# Substitutions in a minibinder against a BMT5-like domain protein

The target is a 25S rRNA (uridine-N(3))-methyltransferase BMT5-like domain-containing protein from Pentapetalae.

Target sequence: MGRRSKKAKWKAHYNSKQKILLVGEGNFSFSACLATAFGSATNMVATSLYSERNLRKKHGSSEANLQLLKSKGCLVLHGVNVHDMNRHPTLSQMKFDIIIFNFPHAGFFHPFKENDNKVIKRHKHLVKAFFKSAREMLDEDGEVHVTHRNDHPYKQWNLEELARESGLILKETVEFSKKDFPGYENKRGSGSKSDQTFPLKDCYTFKFSIEKNYNQLMWTLGSEVVAALKNLLSINNES

Starting binder: SELEEMKRRNRELLRDHEEVYAEVERQLDAVYARGDGAAASRREAARLRSYMAILRFHMDYFRREIAR

Here is the predicted structure of the unmutated complex.
């Protein structure tokens, strides 16, 4: 048996050594993409709102992805609701380095359009509940990643303010590109057309950290940088 | 209050960063004023620009937190 690498395997901002919770998976294609890139998914927990039976009805393509995830050691949980996932019998025993919710959406509410205030309020309620539960499930230096559109009316959701209400601060915003995640299919999460893709416009991954921990990190880094540079600038006076 | 104490600490750090940034800027200007094109001068300028980028990243964070 040859020597094996002990290095983390990376896909974009994620690596195989992180404990990762994926919330609100549709057909599990994003989870499958990460599991394939990592070669092992023993640090991953992938979840969807749907029961296993309802998943087949809404996302017919999920069977292959689920088999792949299980073959690579991923724990798959069905019927996981963001409003109470922190009290889930299995999840309550775990803490995560990264919690991912791609394209959160509370569902379509015909005849109201996405720019209707009542619809936006429903989406914000979902995301607020997600941040509240996720905050309780993070390991000490953990992050919450939400991938979301930033065009009208999706910018009105104001993810940063919703996260702040749960003690999470926006640390970083990065452009989302589907090409970084081969095999990912951005399927609708609910409704009669849940197995259909939806358009991606102006999409970003918003990365949040625990507010108290991030403030402390920045104070420490700031003090150290200032001290180091003041010393270097003063030393130059002797020459 | 805790909020005002956090803002005061952020203002202190912002002030310290602004002071150091101004000094790095002065030294970078001096490197350019020499204008000798030497490899050592180019490496020094690159280093100073890196310091300015780090300081700017920190100052942007502190400014956002003060404005809350």
């Amino acid at each position: 048996m040859g020597r094996r690498s002990k290095k983390a395997k990376w896909k974009a901002h994620y690596n195989s050594k992180q404990k990762i919770l994926l919330v609100g998976e549709g057909n599990f294609s994003f989870s499958a993409c990460l599991a394939t890139a990592f070669g092992s998914a023993t640090n991953m927990v992938a979840t969807s709102l749907y029961s296993e039976r309802n998943l087949r009805k809404k996302h017919g393509s999920s069977e292959a992805n689920l088999q792949l995830l299980k073959s690579k050691g991923c724990l798959v949980l069905h019927g996981v609701n963001v409003h109470d996932m922190n009290r889930h019998p299995t999840l309550s025993q775990m803490k995560f380095d990264i919690i991912i919710f791609n394209f959160p959406h509370a569902g379509f509410f015909h005849p109201f359009k996405e720019n209707d205030n009542k619809v936006i309020k429903r989406h914000k309620h979902l995301v607020k509940a997600f941040f509240k539960s996720a905050r309780e499930m993070l390991d000490e230096d953990g992050e919450v990643h939400v991938t979301h559109r930033n065009d009208h009316p999706y910018k009105q959701w104001n993810l940063e303010e919703l996260a702040r209400e749960s003690g999470l601060i926006l640390k970083e915003t990065v452009e989302f590109s589907k090409k970084d995640f081969p095999g990912y299919e951005n399927k609708r999460g609910s409704g009669s057309k849940s197995d259909q893709t939806f358009p991606l416009k102006d999409c970003y991954t918003f990365k949040f950290s625990i507010e108290k921990n991030y403030n402390q990190l920045m104070w420490t880094l700031g003090s150290e940088v200032v001290a180091a540079l003041k010393n270097l600038l003063s030393i130059n006076n002797e020459s | 209050s805790e909020l005002e104490e956090m803002k005061r600490r952020n203002r202190e750090l912002l002030r310290d960063h602004e002071e150091v940034y101004a000094e790095v800027e002065r030294q970078l200007d001096a490197v350019y004023a020499r204008g000798d094109g030497a490899a050592a001068s180019r490496r020094e300028a690159a280093r100073l620009r890196s310091y300015m980028a780090i300081l700017r990243f920190h100052m942007d964070y502190f400014r956002r937190e003060i404005a809350r």

All structures and binding effects described here are computed, and none has been measured in an experiment.

## D16->Y + E23->I + R68->A

In the starting design, our first incumbent, D16 on helix 1 rests against target V226, while E23 has no regular partner. The binder's terminal R68 forms a salt bridge with target E211 and lies against the like-charged R164.

The predicted effect is strongly negative, and the starting design stays. The variant cannot be placed reliably, so its contacts are unknown. Alanine cannot keep the salt bridge, but any of the substitutions could be responsible.

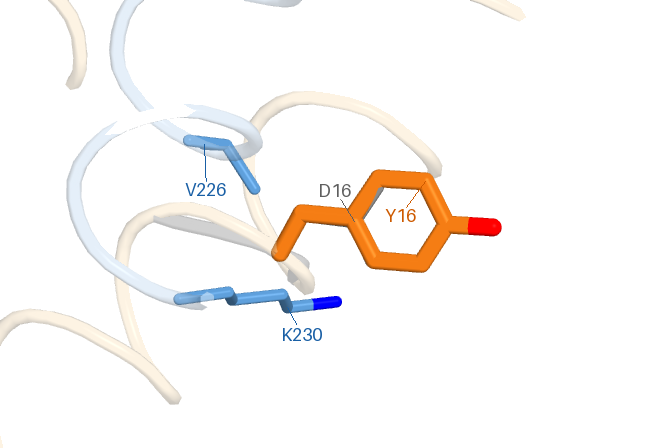
D16->Y near target V226 and K230, overlaid on the earlier pose, with the old side chain gray, the new one orange and target residues blue. The close-ups each come from a single predicted structure, whose polar contacts are dashed; only those that persist from model to model count as bonds in the text.

## H58->Q

H58, on the binder's helix 2, lies against the hydrophobic target residues M218, L221 and V225.

Glutamine is predicted to strengthen binding, and this variant becomes the incumbent. Q58 keeps only V225; binder V20 gains target V226, while binder F62 loses M218. The contacts do not explain the gain, though histidine's polar ring may be an imperfect match for this patch.

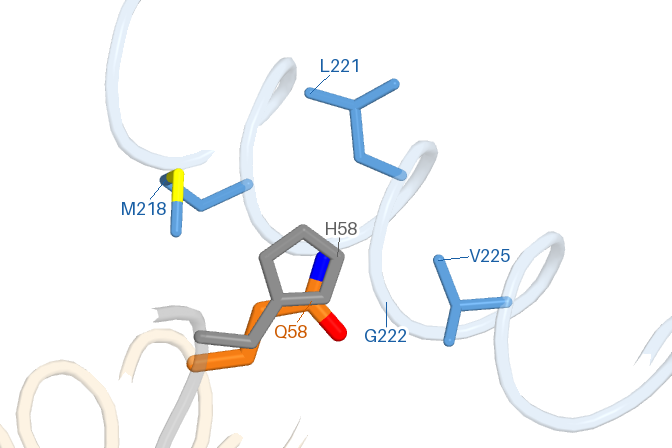
H58->Q with target M218, L221, G222 and V225.

## R9->I + E23->F + E65->Y

Binder R9 leans on target W219, and E23 now reaches I235. Binder E65 pairs with target R164, close to the like-charged E211.

Predicted affinity is lower, so the incumbent stands. I9 retains W219, F23 touches L233 and I235, and Y65 hydrogen-bonds to N215. The R164 salt bridge disappears, as does binder D16's contact with V226. Losing the charge pair plausibly outweighs the added hydrophobic contact, although this variant cannot separate the causes.

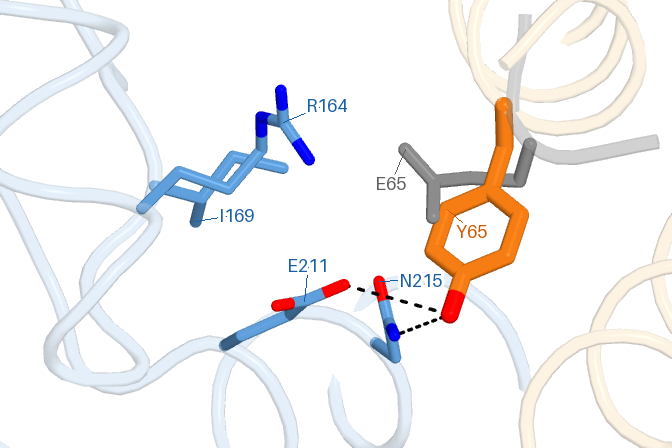
E65->Y with target R164, I169, E211 and N215.

## L48->R + L55->I + F62->A

These positions all lie on binder helix 2. L48 grazes target L233, L55 sits against L229, and F62 only brushes M218, W219 and G222.

The result is a large predicted loss, and the variant is dropped. No dependable binding geometry emerges. A charge near L233, altered branching at 55 and removal of a large ring could each disturb the interface or the packing between the binder's helices.

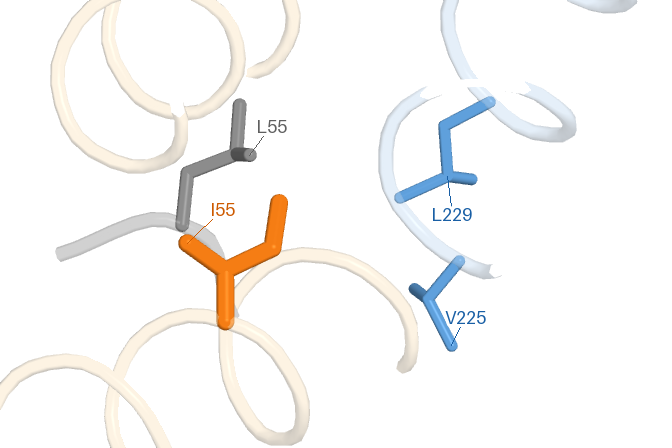
L55->I with target V225 and L229.

## E65->P

This substitution changes only binder E65, the salt-bridge partner of target R164.

Proline is predicted to be deleterious and is not kept. P65 makes a backbone hydrogen bond to R164, and binder F62 settles against M218 and W219, but the salt bridge is gone. Both replacements tried at 65 remove it, which suggests that the negative charge is useful. Proline may also distort the end of the helix.

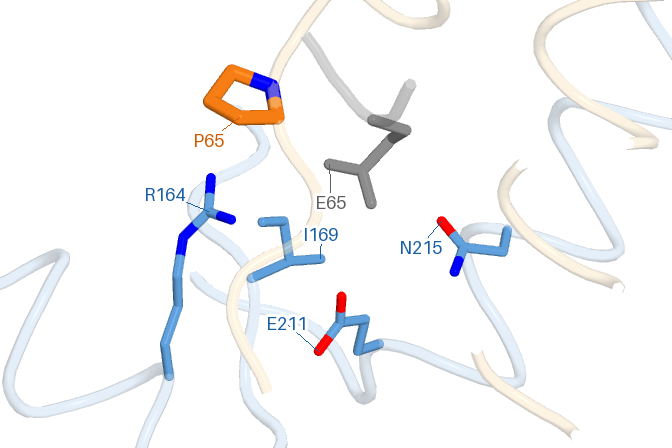
E65->P with target R164, I169, E211 and N215.

## H17->D

H17, on binder helix 1, covers target G222 and V226.

Aspartate is predicted to weaken binding greatly, so H17 stays. The model finds no convincing placement for the variant. Glycine leaves room on a helix surface that a ring can cover; a short carboxylate probably fills it poorly and pays to shed water beside a valine.

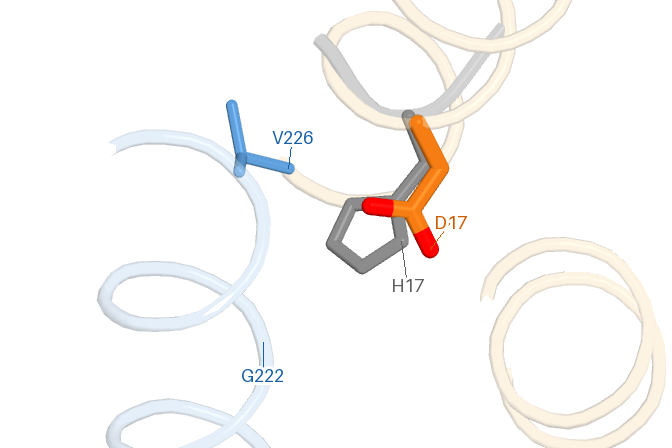
H17->D with target G222 and V226.

## L55->Y

Binder L55 makes a leucine-to-leucine contact with target L229.

Predicted affinity falls sharply, and the incumbent is unchanged. Y55 reaches both V225 and L229, but binder I54 and Q58 lose V225, and V20 loses V226. New salt bridges from binder D16 and E19 to target K230 do not compensate. The larger ring seems to push its neighbors off the target, so one residue's gain in contact can cost the interface as a whole.

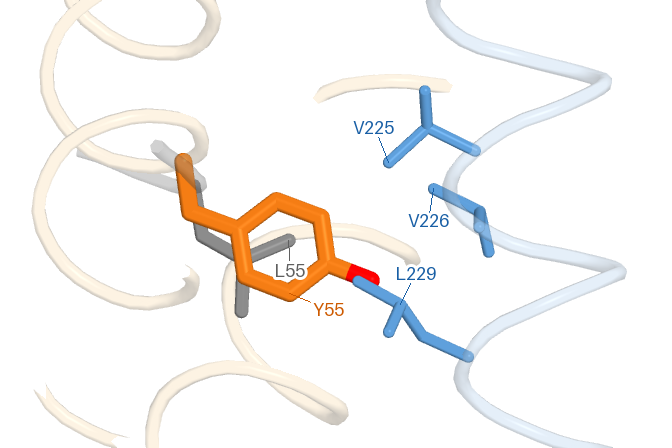
L55->Y with target V225, V226 and L229.

## Y61->F

Y61, on binder helix 2, lies against target Y214 and M218 and hydrogen-bonds to N215.

Removing the hydroxyl is predicted to be beneficial, and F61 joins Q58 in the new incumbent. The ring touches I169 as well as Y214, N215 and M218. Binder M6 also reaches target E211, and binder R64 comes near R164. Phenylalanine probably seats better in this largely hydrophobic site. A hydrogen bond need not be worth much when its partners must first give up bonds to water.

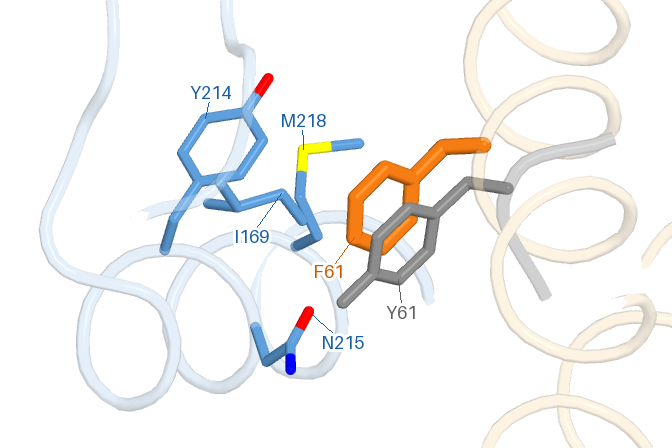
Y61->F with target I169, Y214, N215 and M218.

## F62->M

Binder F62 is only in marginal contact with target M218, W219 and G222.

Methionine brings a predicted loss and is set aside. M62 touches W219, binder L13 and H17 engage G222, and D16 pairs with K230. However, binder M6 loses E211, N215 and W219. In this setting, the ring at 62 may help position the start of helix 1.

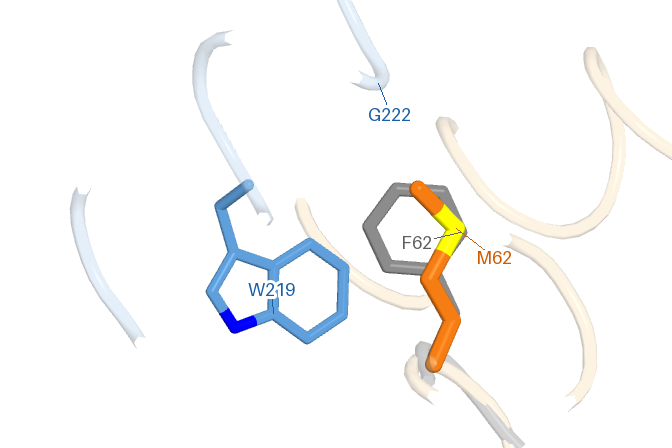
F62->M with target W219 and G222, the old binder overlaid on the new pose.

## V20->L

V20, on binder helix 1, sits among target V226, L229 and K230.

The substitution is predicted to be neutral, so valine remains. L20 keeps V226 and L229 but not K230, and binder M6 slips away from E211. The site apparently accommodates a slightly larger aliphatic group without rewarding it.

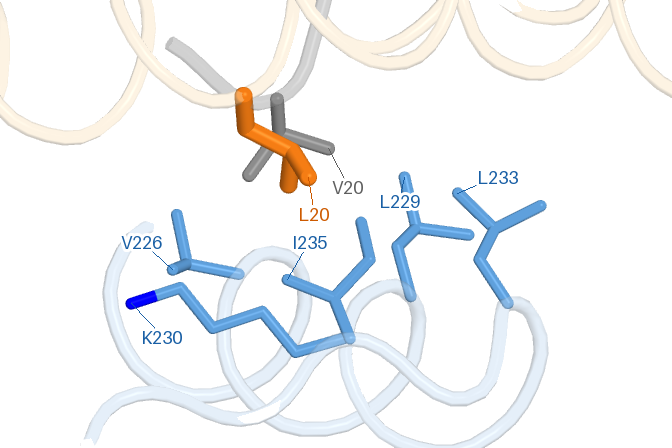
V20->L with target V226, L229, K230, L233 and I235.

## D16->M

Binder D16 places a carboxylate beside target V226.

Predicted affinity is about the same, and D16 is retained. M16 also touches V226, while binder F62 gains M218. A hydrophobic residue looks like the better match for valine, but this position may be exposed enough to accept either chemistry.

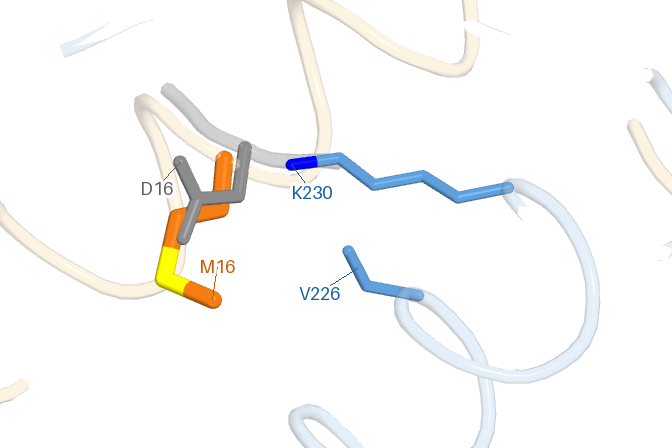
D16->M with target V226 and K230.

## R9->Y + E19->F + R64->L

Binder R9 rests on target W219, and E19 skims K230. Binder R64 forms a salt bridge with target E160, near the like-charged R164.

Together the substitutions are predicted to weaken binding, and none is carried forward. Y9 keeps W219, F19 reaches I235 and N237, and binder L48 and Y51 gain L233. Meanwhile L64 has no lasting partner, binder M6 loses E211 and N215, and D16 loses V226. The missing E160 salt bridge is a plausible cause, though it is not tested alone.

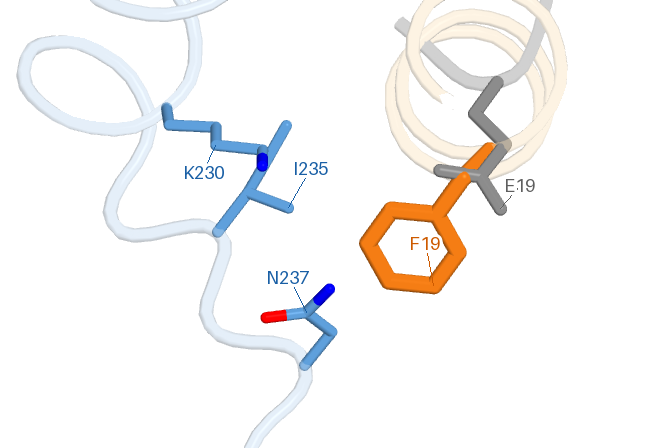
E19->F with target K230, I235 and N237.

## V20->I

Isoleucine adds a carbon to binder V20, which contacts target V226, L229 and K230, and preserves its beta branch.

The predicted effect is negligible, leaving the incumbent in place. I20 touches L229 and K230 but not V226. Like leucine, it gives up part of valine's contact, suggesting that extra bulk has little to fill here.

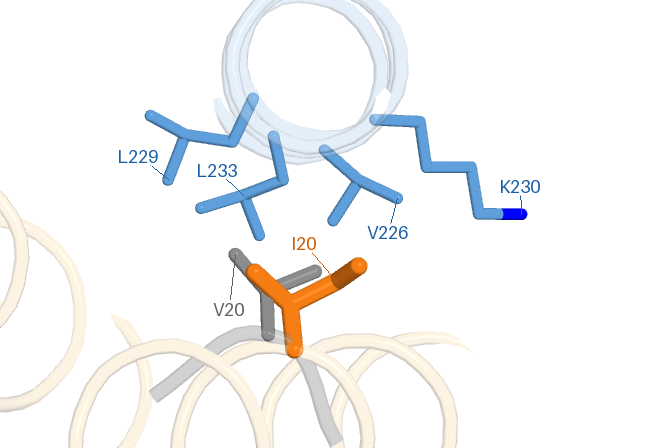
V20->I with target V226, L229, K230 and L233.

## E2->L + Q27->F + Y51->N

Binder E2 just reaches target K212. Q27 lies against target L233 and hydrogen-bonds to its backbone, while Y51 covers L229.

This combination is predicted to be strongly deleterious and is discarded. Its position on the target is too uncertain to read contacts from. Phenylalanine cannot make Q27's hydrogen bond, and asparagine offers L229 much less nonpolar surface than tyrosine does; either could contribute, as could the change at 2.

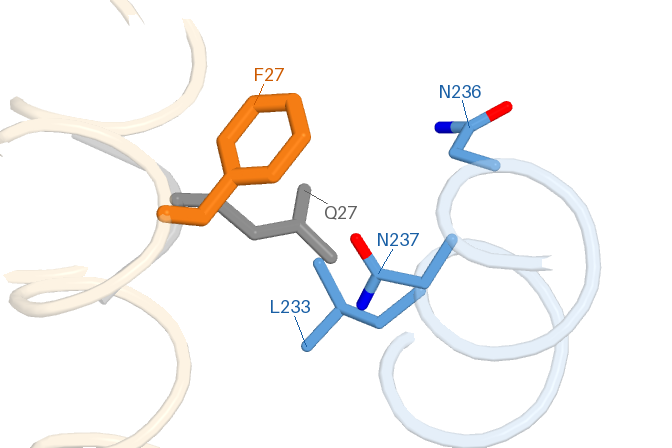
Q27->F with target L233, N236 and N237, overlaid on the earlier pose.

## E19->L + Q27->L + F61->Y

Binder E19 is at the fringe of target K230, and Q27 touches L233 and bonds to its backbone. F61 nestles among target I169, Y214, N215 and M218.

The predicted effect is negative, so the incumbent holds. L19 finds no consistent partner, and L27 keeps L233 without the hydrogen bond. Y61 bonds to N215 again but loses I169, and binder M6 loses E211 and N215. This agrees with the earlier preference for F61, although the other substitutions may share the cost.

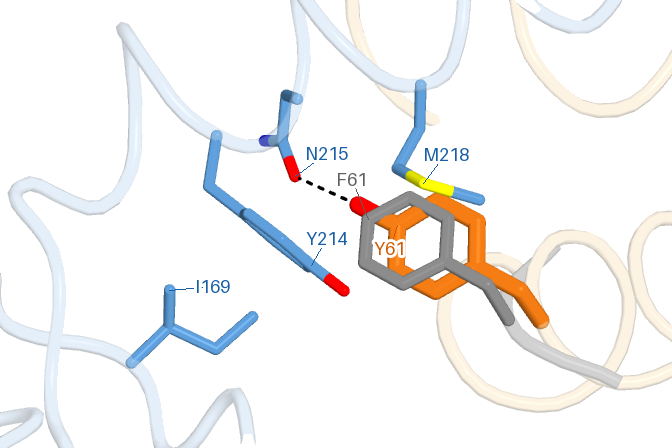
F61->Y with target I169, Y214, N215 and M218.

## L55->K

Here lysine replaces the binder leucine that meets target L229.

A large loss is predicted, and L55 stays. The variant has no trustworthy bound arrangement. Burying a charge in this hydrophobic region would be costly; together with the tyrosine result, this suggests that the site selects for both shape and nonpolar character.

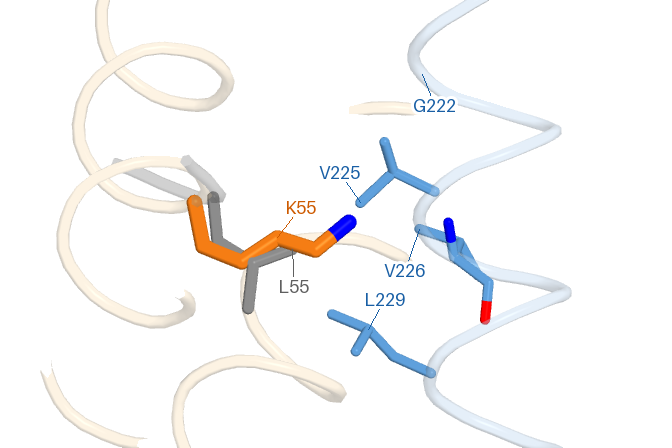
L55->K with target G222, V225, V226 and L229, overlaid on the earlier pose.

## N10->F + Q58->F + F62->M

Binder N10 hydrogen-bonds to target W219, and Q58 touches V225. F62 lightly contacts target M218, W219 and G222.

Predicted affinity is higher, and all three substitutions enter the incumbent. F10 lies against N215 and W219, F58 spans M218, L221, G222 and V225, and M62 has no persistent target contact. Binder L13 gains G222, Y51 gains L233 and D16 pairs with K230, while M6 loses its contacts.

Because F62->M alone gives a predicted loss, the benefit probably comes from one or both new rings, or from the combination. F58 may cover the patch better than either polar residue tried there, and F10 may take over from M6, but neither is isolated.

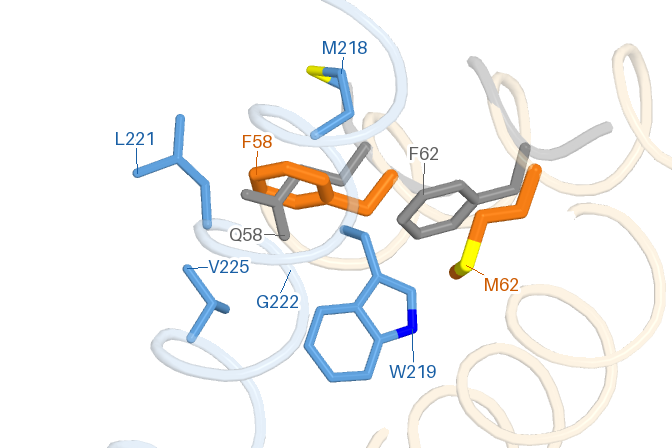
Q58->F + F62->M with target M218, W219, L221, G222 and V225.

## What this target wants from a binder

The best design differs from the start by N10->F + H58->F + Y61->F + F62->M. It has a confidently modelled interface and much higher predicted affinity.

Final binder: SELEEMKRRFRELLRDHEEVYAEVERQLDAVYARGDGAAASRREAARLRSYMAILRFFMDFMRREIAR

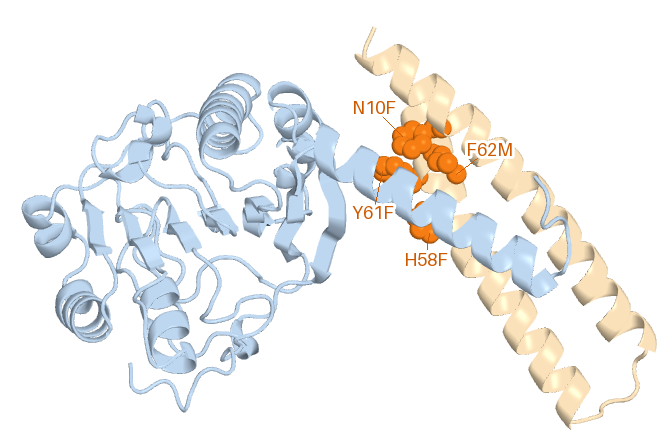
The whole final complex, with the target pale blue, the binder pale orange and side chains that differ from the start as orange spheres.

The predictions favor close nonpolar coverage of the target helix from Y214 to L233. On binder helix 2, they favor phenylalanine at 61, against I169, Y214 and M218, and leucine at 55, against L229. The best design also has F58 over M218 to V225, flanked along the helix by I54 and F57, with Y51 covering L229 and L233.

On helix 1, R9, F10 and L13 surround target W219, and H17 covers G222 and V226. Position 20 accepts valine, leucine or isoleucine about equally, and position 16 accepts aspartate or methionine.

At the edge, the predictions favor keeping the charge pairs: binder R64 with target E160, E65 with R164, and R68 with E211. Only position 65 is tested alone, and that test uses proline, so this advice is less certain.

The predictions disfavor aspartate at 17, lysine or tyrosine at 55, proline at 65, and methionine at 62 without accompanying changes. Added hydrophobic bulk appears useful only where it fits without displacing neighbors or sacrificing a salt bridge.